Target, a bacterial DNA polymerase beta domain protein region: MLDLSPTEQAEIREILARILPEKTEAWVFGSRATSRARRFSDLDLLIRADAPLSFGMLAELEEAFSESDLPFRVDVVDAHRISDEFRAHITAELQHFPVNAGGR

Starting nanobody, numbered sequentially along its chain: EVQLVESGGGLVQPGGSLTLSCAASGFSISIYSIAWYRQAPGKKRELVAGITSDGKAEYMDSVKGRFTISRDNAKNSVYLQMNSLRAEDTAVYYCATMYPSGPDVERVWGQGTLVTVSS

Structure prediction before any mutation:
């Protein structure tokens, strides 16, 4: 279970859906995926699209999150840009975060 | 201890040039993307340029053609060559990377180096 309120989840989802390509997947990892988060712990998001996200798109996400009402920082990591070693460390702790790509 | 340290900032006239350095310690930059950001007084921090682990550079439109990012893995450093500087380039410049910290990832920032473009 994600350590995020429904209001926080909705705000995160809105930002991701607005900026990311349509067929993008997202996951939460780190302390908020493992129920060890403190109140103001950063949120770690892993993003995977068909191709690596540009630095500009990552910056746009960071800016949107920094302008949001979320009480914590959001760190966005592109799955195409992490080492195999780091990927192996987080794979067992990933929790899928639905990004509503194209409605239901 | 994982650190990034920026240097090379200073006062320069419009049209001038500066080279900024970002030296890493406590880890090797060889497998990490490194980016330069800047923050002018009263403004939000903004991306300037980034370079992937395999050396692919990307630039924001405001600096494209004037700034060049490069990496030297042997010196564990990333550089930002800034040419044709303008007053609007005045800011504190930071380098950053995303680094694993236990089960989490954290953005590692340097302390920043000030660039002032003024006549």
């Amino acid at each position: 279970m994600l350590d995020l309120s429904p209001t926080e989840q909705a705000e995160i989802r809105e930002i991701l859906a607005r900026i990311l390509p349509e067929k993008t997947e997202a996951w939460v990892f780190g302390s908020r995926a493992t129920s060890r988060a403190r109140r103001f712990s950063d949120l770690d998001l892993l993003i995977r699209a068909d191709a690596p996200l540009s630095f500009g798109m990552l910056a746009e996400l960071e800016e949107a999150f920094s302008e949001s009402d979320l009480p914590f920082r959001v760190d966005v990591v592109d799955a195409h840009r992490i080492s195999d070693e780091f990927r192996a460390h987080i794979t067992a702790e990933l929790q899928h975060f639905p990004v509503n790509a194209g409605g239901r | 201890e994982v650190q990034l340290v920026e240097s090379g900032g200073g006062l320069v006239q419009p049209g001038g040039s500066l080279t900024l350095s970002c030296a890493a310690s406590g880890f090797s930059i060889s497998i990490y993307s490194i980016a330069w950001y800047r923050q002018a007084p009263g403004k939000k921090r903004e991306l300037v340029a980034g370079i992937t682990s395999d050396g692919k550079a990307e630039y924001m439109d405001s600096v494209k053609g004037r700034f060049t990012i490069s990496r030297d893995n042997a010196k564990n450093s990333v550089y930002l060559q800034m040419n044709s500087l303008r007053a609007e380039d005045t800011a504190v410049y930071y380098c950053a990377t995303m680094y694993p910290s236990g089960p989490d990832v954290e953005r590692v920032w340097g302390q920043g180096t000030l660039v002032t473009v003024s006549s």

All structures and binding outcomes here are computed predictions, not measurements.

What happens when the binder's CDR3 takes the substitution D104Y?

Result: It is predicted to impair binding, and the starting design stays. D104 lies against the target's G30 and hydrogen-bonds to the backbone of target S31, although it is close to the like charge of target D44. Tyrosine removes that charge, but the variant cannot be placed reliably on the target, so no new contacts explain the outcome.

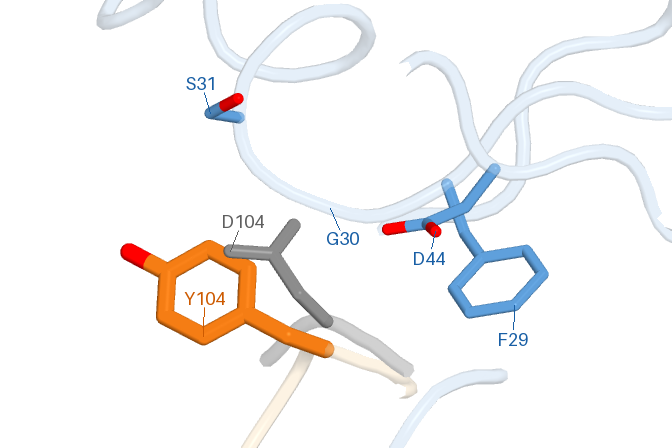
D104Y near target F29, G30, S31 and D44, with the old side chain gray, the new one orange and target residues blue, as in all close-ups. Dashes in these pictures mark polar contacts in a single prediction; the description keeps to bonds found in a majority of the models.

How do S33L in CDR1 and S53A in CDR2 fare together?

Result: Predicted binding is about the same, and neither is kept. Binder position 33 trades contact with target F55 for target R81, and A53 grazes target S83, where serine had no lasting partner. Gains elsewhere, including a backbone hydrogen bond from binder I31 to S83, may be offset by lost packing, such as that of binder T52 against F55.

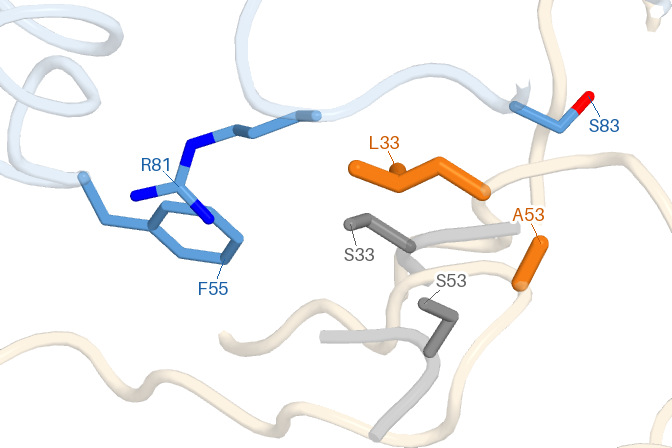
S33L and S53A with target F55, R81 and S83.

What about pairing A35M in CDR1 with G50A in CDR2?

Result: The variant is a far poorer predicted binder and is dropped. Both original residues only brush the target's F55, and with both enlarged, no dependable binding arrangement emerges. Crowding is a possible cause, but this step cannot assign it to either substitution.

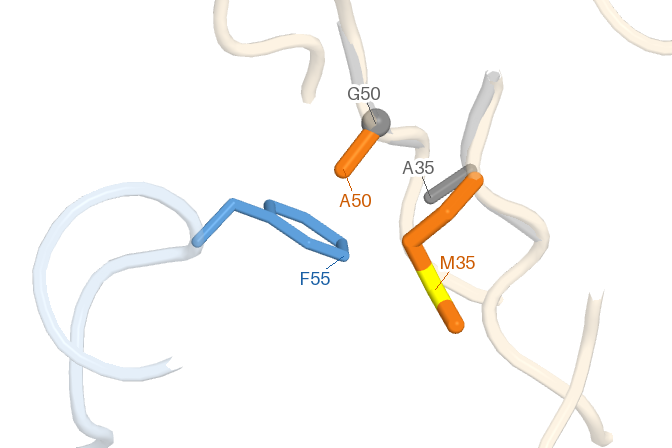
G50A and A35M near target F55, with the variant laid onto the earlier design's pose.

What does G50I do on its own in CDR2?

Result: It is predicted to improve binding, giving a new best design so far. Where glycine hardly reached the target's F55, isoleucine rests against both F55 and R81, probably filling space between the aromatic ring and the long arginine side chain.

The binder also shifts. Its I31 gains a backbone hydrogen bond to target S83, its S33 leaves F55 to hydrogen-bond with the R81 backbone, and its M98 meets target V77. In exchange, binder Y37 loses its hydrogen bond to target E62, and binder L47 leaves target A59.

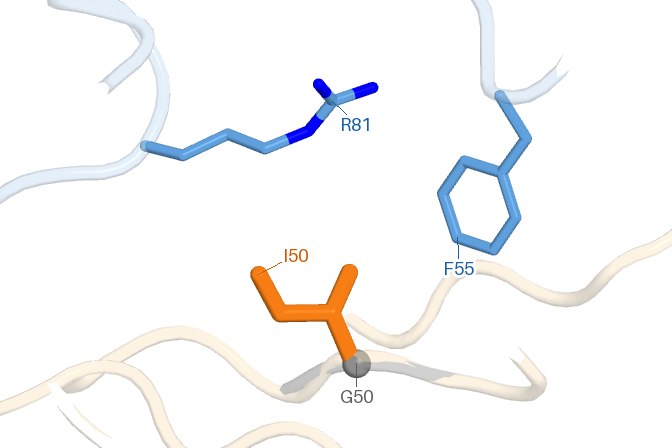
G50I with target F55 and R81, the old binder laid onto the new pose.

With I50 in place, what is the effect of S33N in CDR1?

Result: The variant is inferior by the score, so S33 remains. Asparagine hydrogen-bonds to the backbone of target R81 just as serine does. Binder E58 gains packing against R81, but binder P100 loses its contact with target F86, which suggests that accommodating asparagine disturbs a useful nonpolar contact elsewhere.

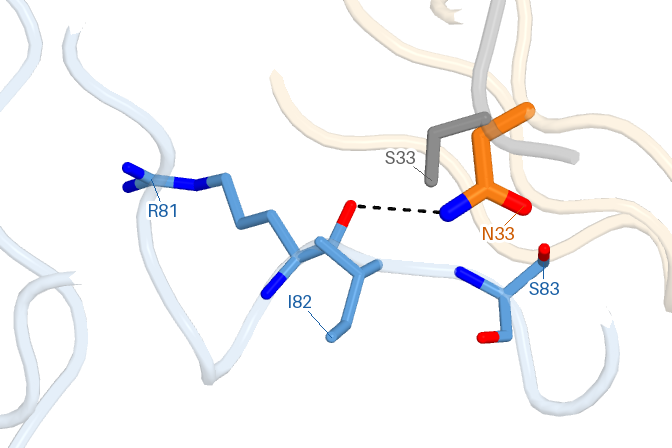
S33N beside target R81, I82 and S83.

How does the design respond to T52Q in CDR2 plus R107L in CDR3?

Result: The pair is predicted to diminish binding sharply and is discarded. Binder T52 only skims target R81, whereas binder R107, paired with target E62 at the start, now forms a salt bridge with target D75. The variant has no trustworthy pose. Leucine's inability to pair with an acid is a plausible cause, though neither substitution is tested alone.

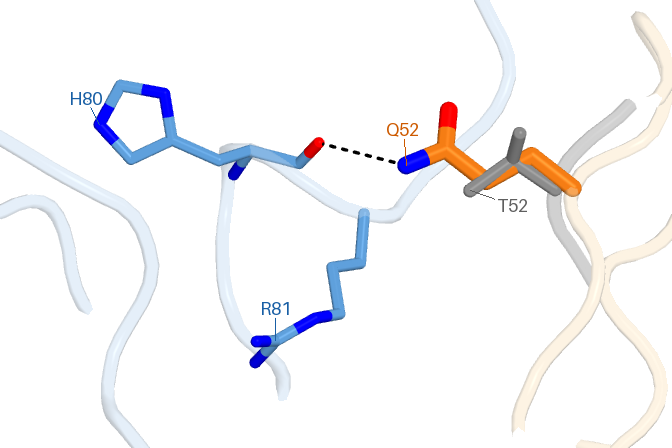
T52Q with target H80 and R81.

What comes of Y32N in CDR1?

Result: This is a better predicted binder, and N32 is carried forward. The tyrosine lay against target F86, while asparagine has no persistent target contact. Elsewhere, the binder's framework residue M60 gains packing against target F55. The contacts do not clearly explain the gain, though removing a bulky ring may let the rest of the interface settle.

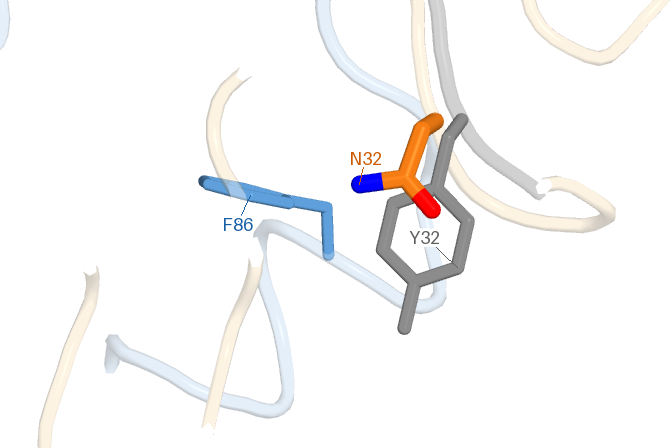
Y32N near target F86.

Where does G102S in CDR3 leave the design?

Result: It is level by the score, and glycine stays. The backbone of G102 hydrogen-bonds to target H89, while serine makes no consistent contact with the target. That bond therefore seems to contribute little.

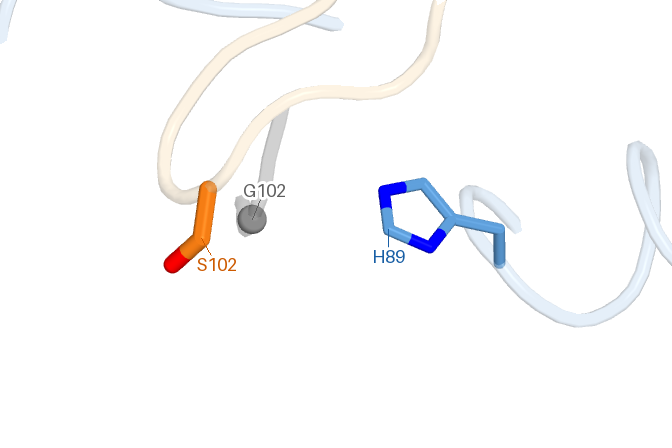
G102S near target H89.

And P103A, at the next position in the loop?

Result: Predicted binding hardly moves, so P103 is retained. Proline leans on target R36, and alanine instead makes a backbone hydrogen bond to it. The two ways of engaging this arginine appear comparable.

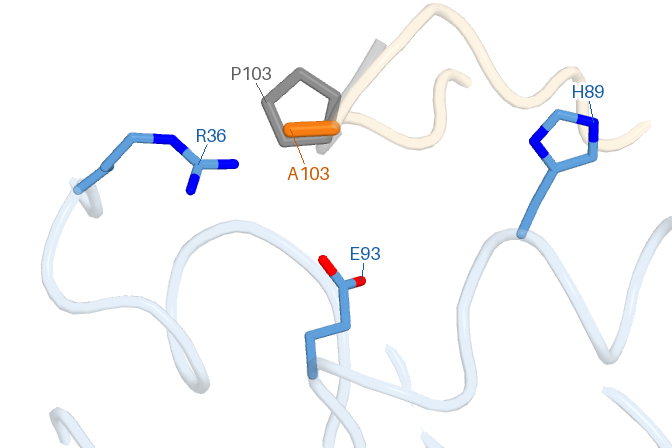
P103A with target R36, H89 and E93.

What follows from placing a positive charge in CDR1 with I31R?

Result: The variant is far inferior by the score, and I31 stays. Isoleucine makes a backbone hydrogen bond to target S83 and sits against target E85. Arginine keeps both and adds a salt bridge with E85, so the contacts do not account for the loss. In general, an exposed salt bridge may not repay the cost of ordering a flexible side chain and stripping water from its charge.

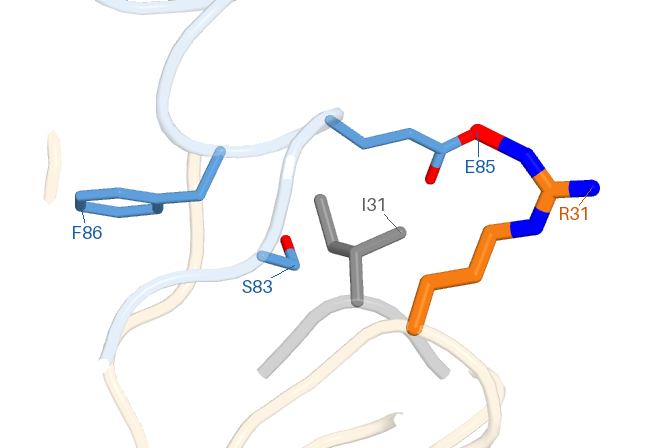
I31R with target S83, E85 and F86.

How does S101T in CDR3 compare with the best design so far?

Result: It is neither a better nor a poorer predicted binder, and is not adopted. Serine just grazes target H89, and threonine has no steady partner. A salt bridge between binder R45 and target E62 also disappears, at no evident cost.

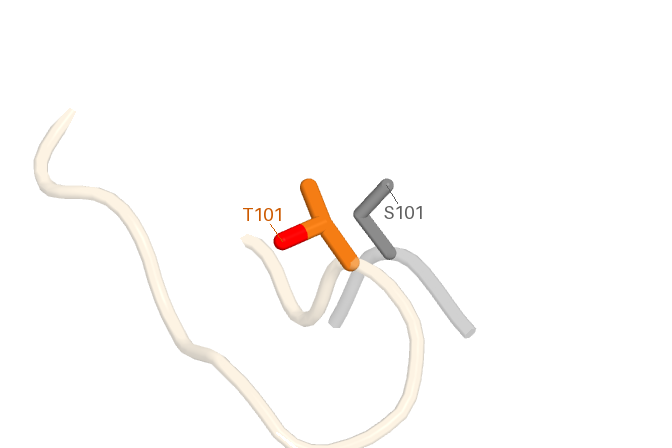
S101T, with no target residue close enough to be drawn.

What do M98L and P100W do together in CDR3?

Result: They are predicted to boost binding, and both join the best design so far. L98 contacts target V77 and F86 as methionine did, and W100 contacts target F86 and H89 as proline did. Binder I31 now also reaches F86, while binder G102 loses its backbone hydrogen bond to H89. The new side chains may fit this largely nonpolar patch more closely, but their contributions cannot be separated.

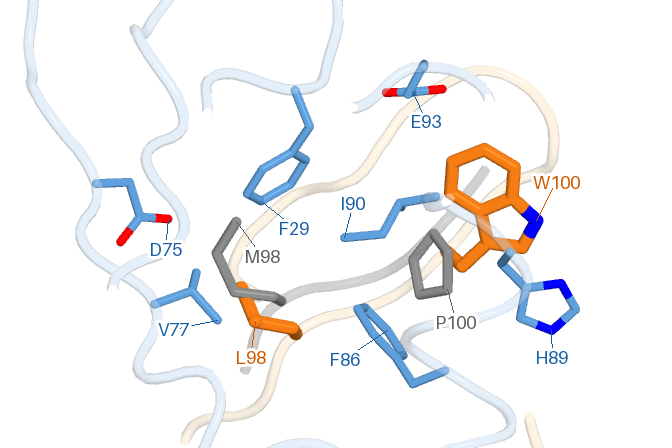
M98L and P100W with target F29, D75, V77, F86, H89, I90 and E93.

What if CDR2 gains a negative charge through S53D?

Result: There is no appreciable change in predicted binding, and serine remains. Aspartate turns a glancing contact with target S83 into firmer packing, but this apparently adds little.

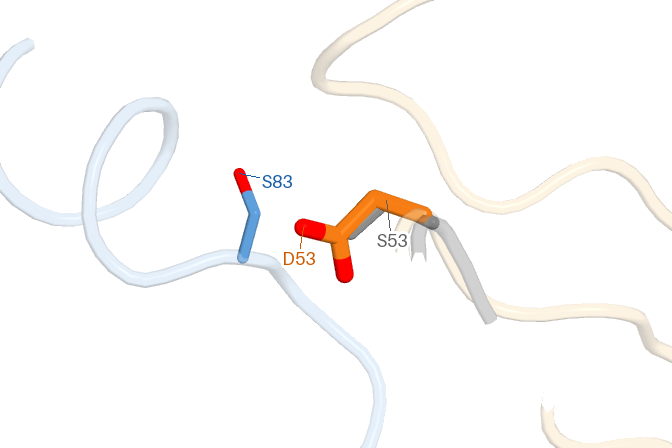
S53D beside target S83.

How does D104Q in CDR3 turn out?

Result: It makes a poorer predicted binder, so D104 is kept. By this step, the aspartate forms a salt bridge with target R36. Glutamine hydrogen-bonds to R36 and lies against it, but binder P103 loses its current backbone hydrogen bond to that arginine. Binder V105 gains contact with target I90. A neutral amide seems an incomplete replacement for the charge pair.

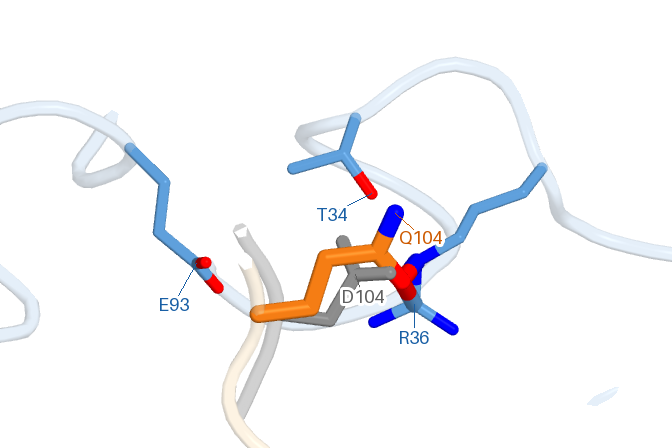
D104Q with target T34, R36 and E93, the old binder laid onto the new pose.

What is the outcome of combining T52S and S53R in CDR2?

Result: The combination is predicted to impair binding and is set aside. Neither threonine nor serine at binder position 52 holds a target contact. R53 replaces a light touch on target S83 with a salt bridge to target E85, while binder I31 loses its packing against target F86. That loss may outweigh the new charge pair, although either substitution could be responsible.

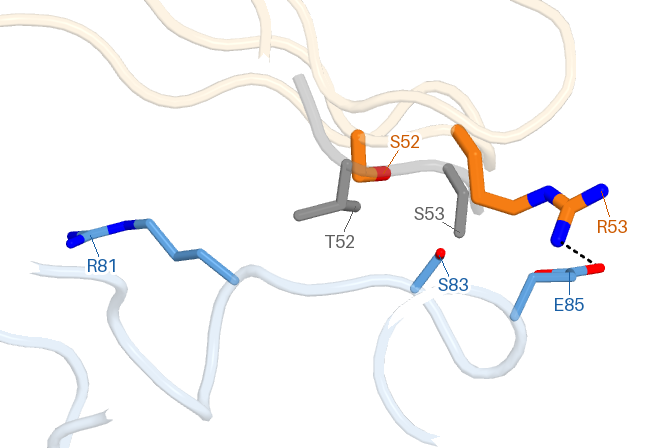
S53R and T52S with target R81, S83 and E85.

What happens with I50T in CDR2?

Result: Binding is predicted to diminish greatly, and isoleucine stays. Threonine is also branched, but it is shorter and polar, and it scarcely reaches target F55 and R81, against which isoleucine packs. Together with G50I, this suggests that the site needs enough nonpolar bulk to span both residues.

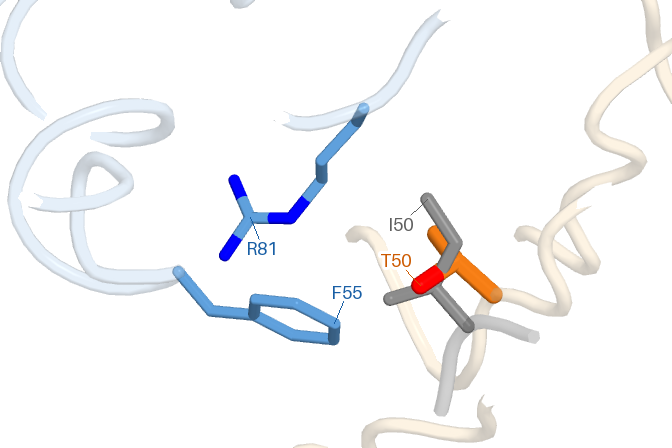
I50T with target F55 and R81.

How does Y99V in CDR3 affect the design?

Result: The two designs are about equal by the score, and Y99 is retained. Tyrosine and valine each make only marginal contact with target F86, so the ring at this position seems to do little at the interface.

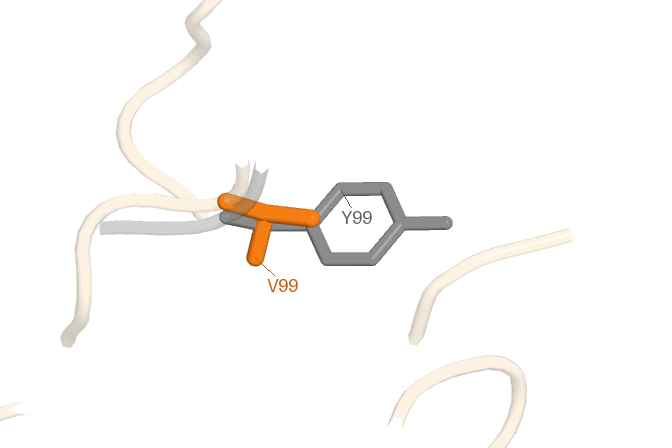
Y99V, with no target residue near enough to be shown.

What does an aromatic ring do at the neighboring CDR3 position, in L98F?

Result: It yields a much poorer predicted binder, and L98 stays. Phenylalanine keeps leucine's contacts with target V77 and F86 and extends to target D75, while binder D104 gains contact with target S31. The added contacts do not themselves explain the drop. The rigid ring may be too large here, or may crowd D75, the salt-bridge partner of binder R107.

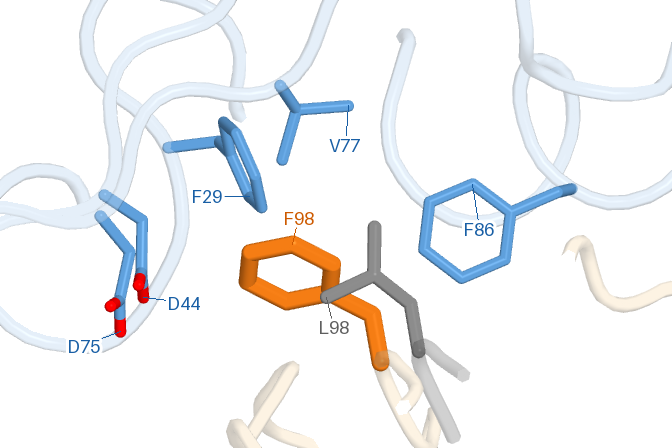
L98F with target F29, D44, D75, V77 and F86.

Which design is best overall?

The one carrying Y32N, G50I, M98L and P100W is a far better predicted binder than the starting nanobody, and its interface is modelled with confidence.

Its sequence is: EVQLVESGGGLVQPGGSLTLSCAASGFSISINSIAWYRQAPGKKRELVAIITSDGKAEYMDSVKGRFTISRDNAKNSVYLQMNSLRAEDTAVYYCATLYWSGPDVERVWGQGTLVTVSS

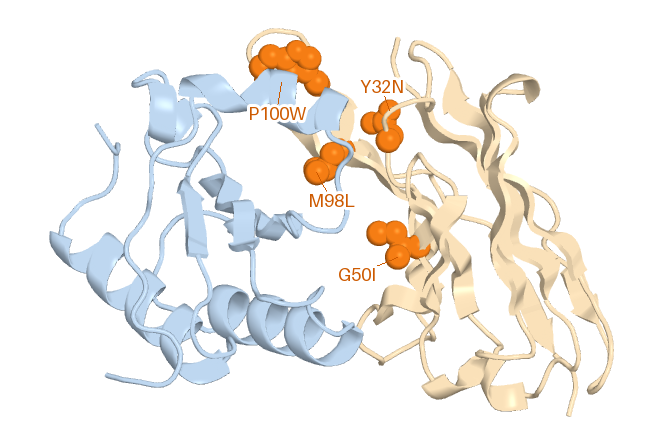
The whole final complex, with the target pale blue, the binder pale orange and the side chains that differ from the start as orange spheres.

What does this target want from a binder?

The predictions favor well-fitted nonpolar side chains around the target's F55 and F86. Binder L47, I50, E58 and M60 surround F55, with the clearest evidence for isoleucine at position 50. Binder I31, L98, W100 and V105 gather around F86 and also reach target E85, V77, H89 and F29, respectively. Leucine at 98 and tryptophan at 100 are favored as a pair, and asparagine is preferred to tyrosine at 32.

Around these patches, the predictions favor keeping the existing polar partners. The binder's I31 backbone hydrogen-bonds to target S83, and its small S33 to the backbone of target R81. Binder acids E58 and D104 pair with target R81 and R36, while binder bases K44, R45 and R107 pair with target E63, E62 and D75. Binder positions 99 and 101 to 103 tolerate the substitutions tried, as 53 does aspartate.

The predictions disfavor glycine or threonine at binder position 50, phenylalanine at 98, asparagine at 33, arginine at 31 and loss of the acid at 104. Both variants that add a salt bridge to target E85 are poorer predicted binders, so fit at the nonpolar patches appears to count for more than an extra charge pair there.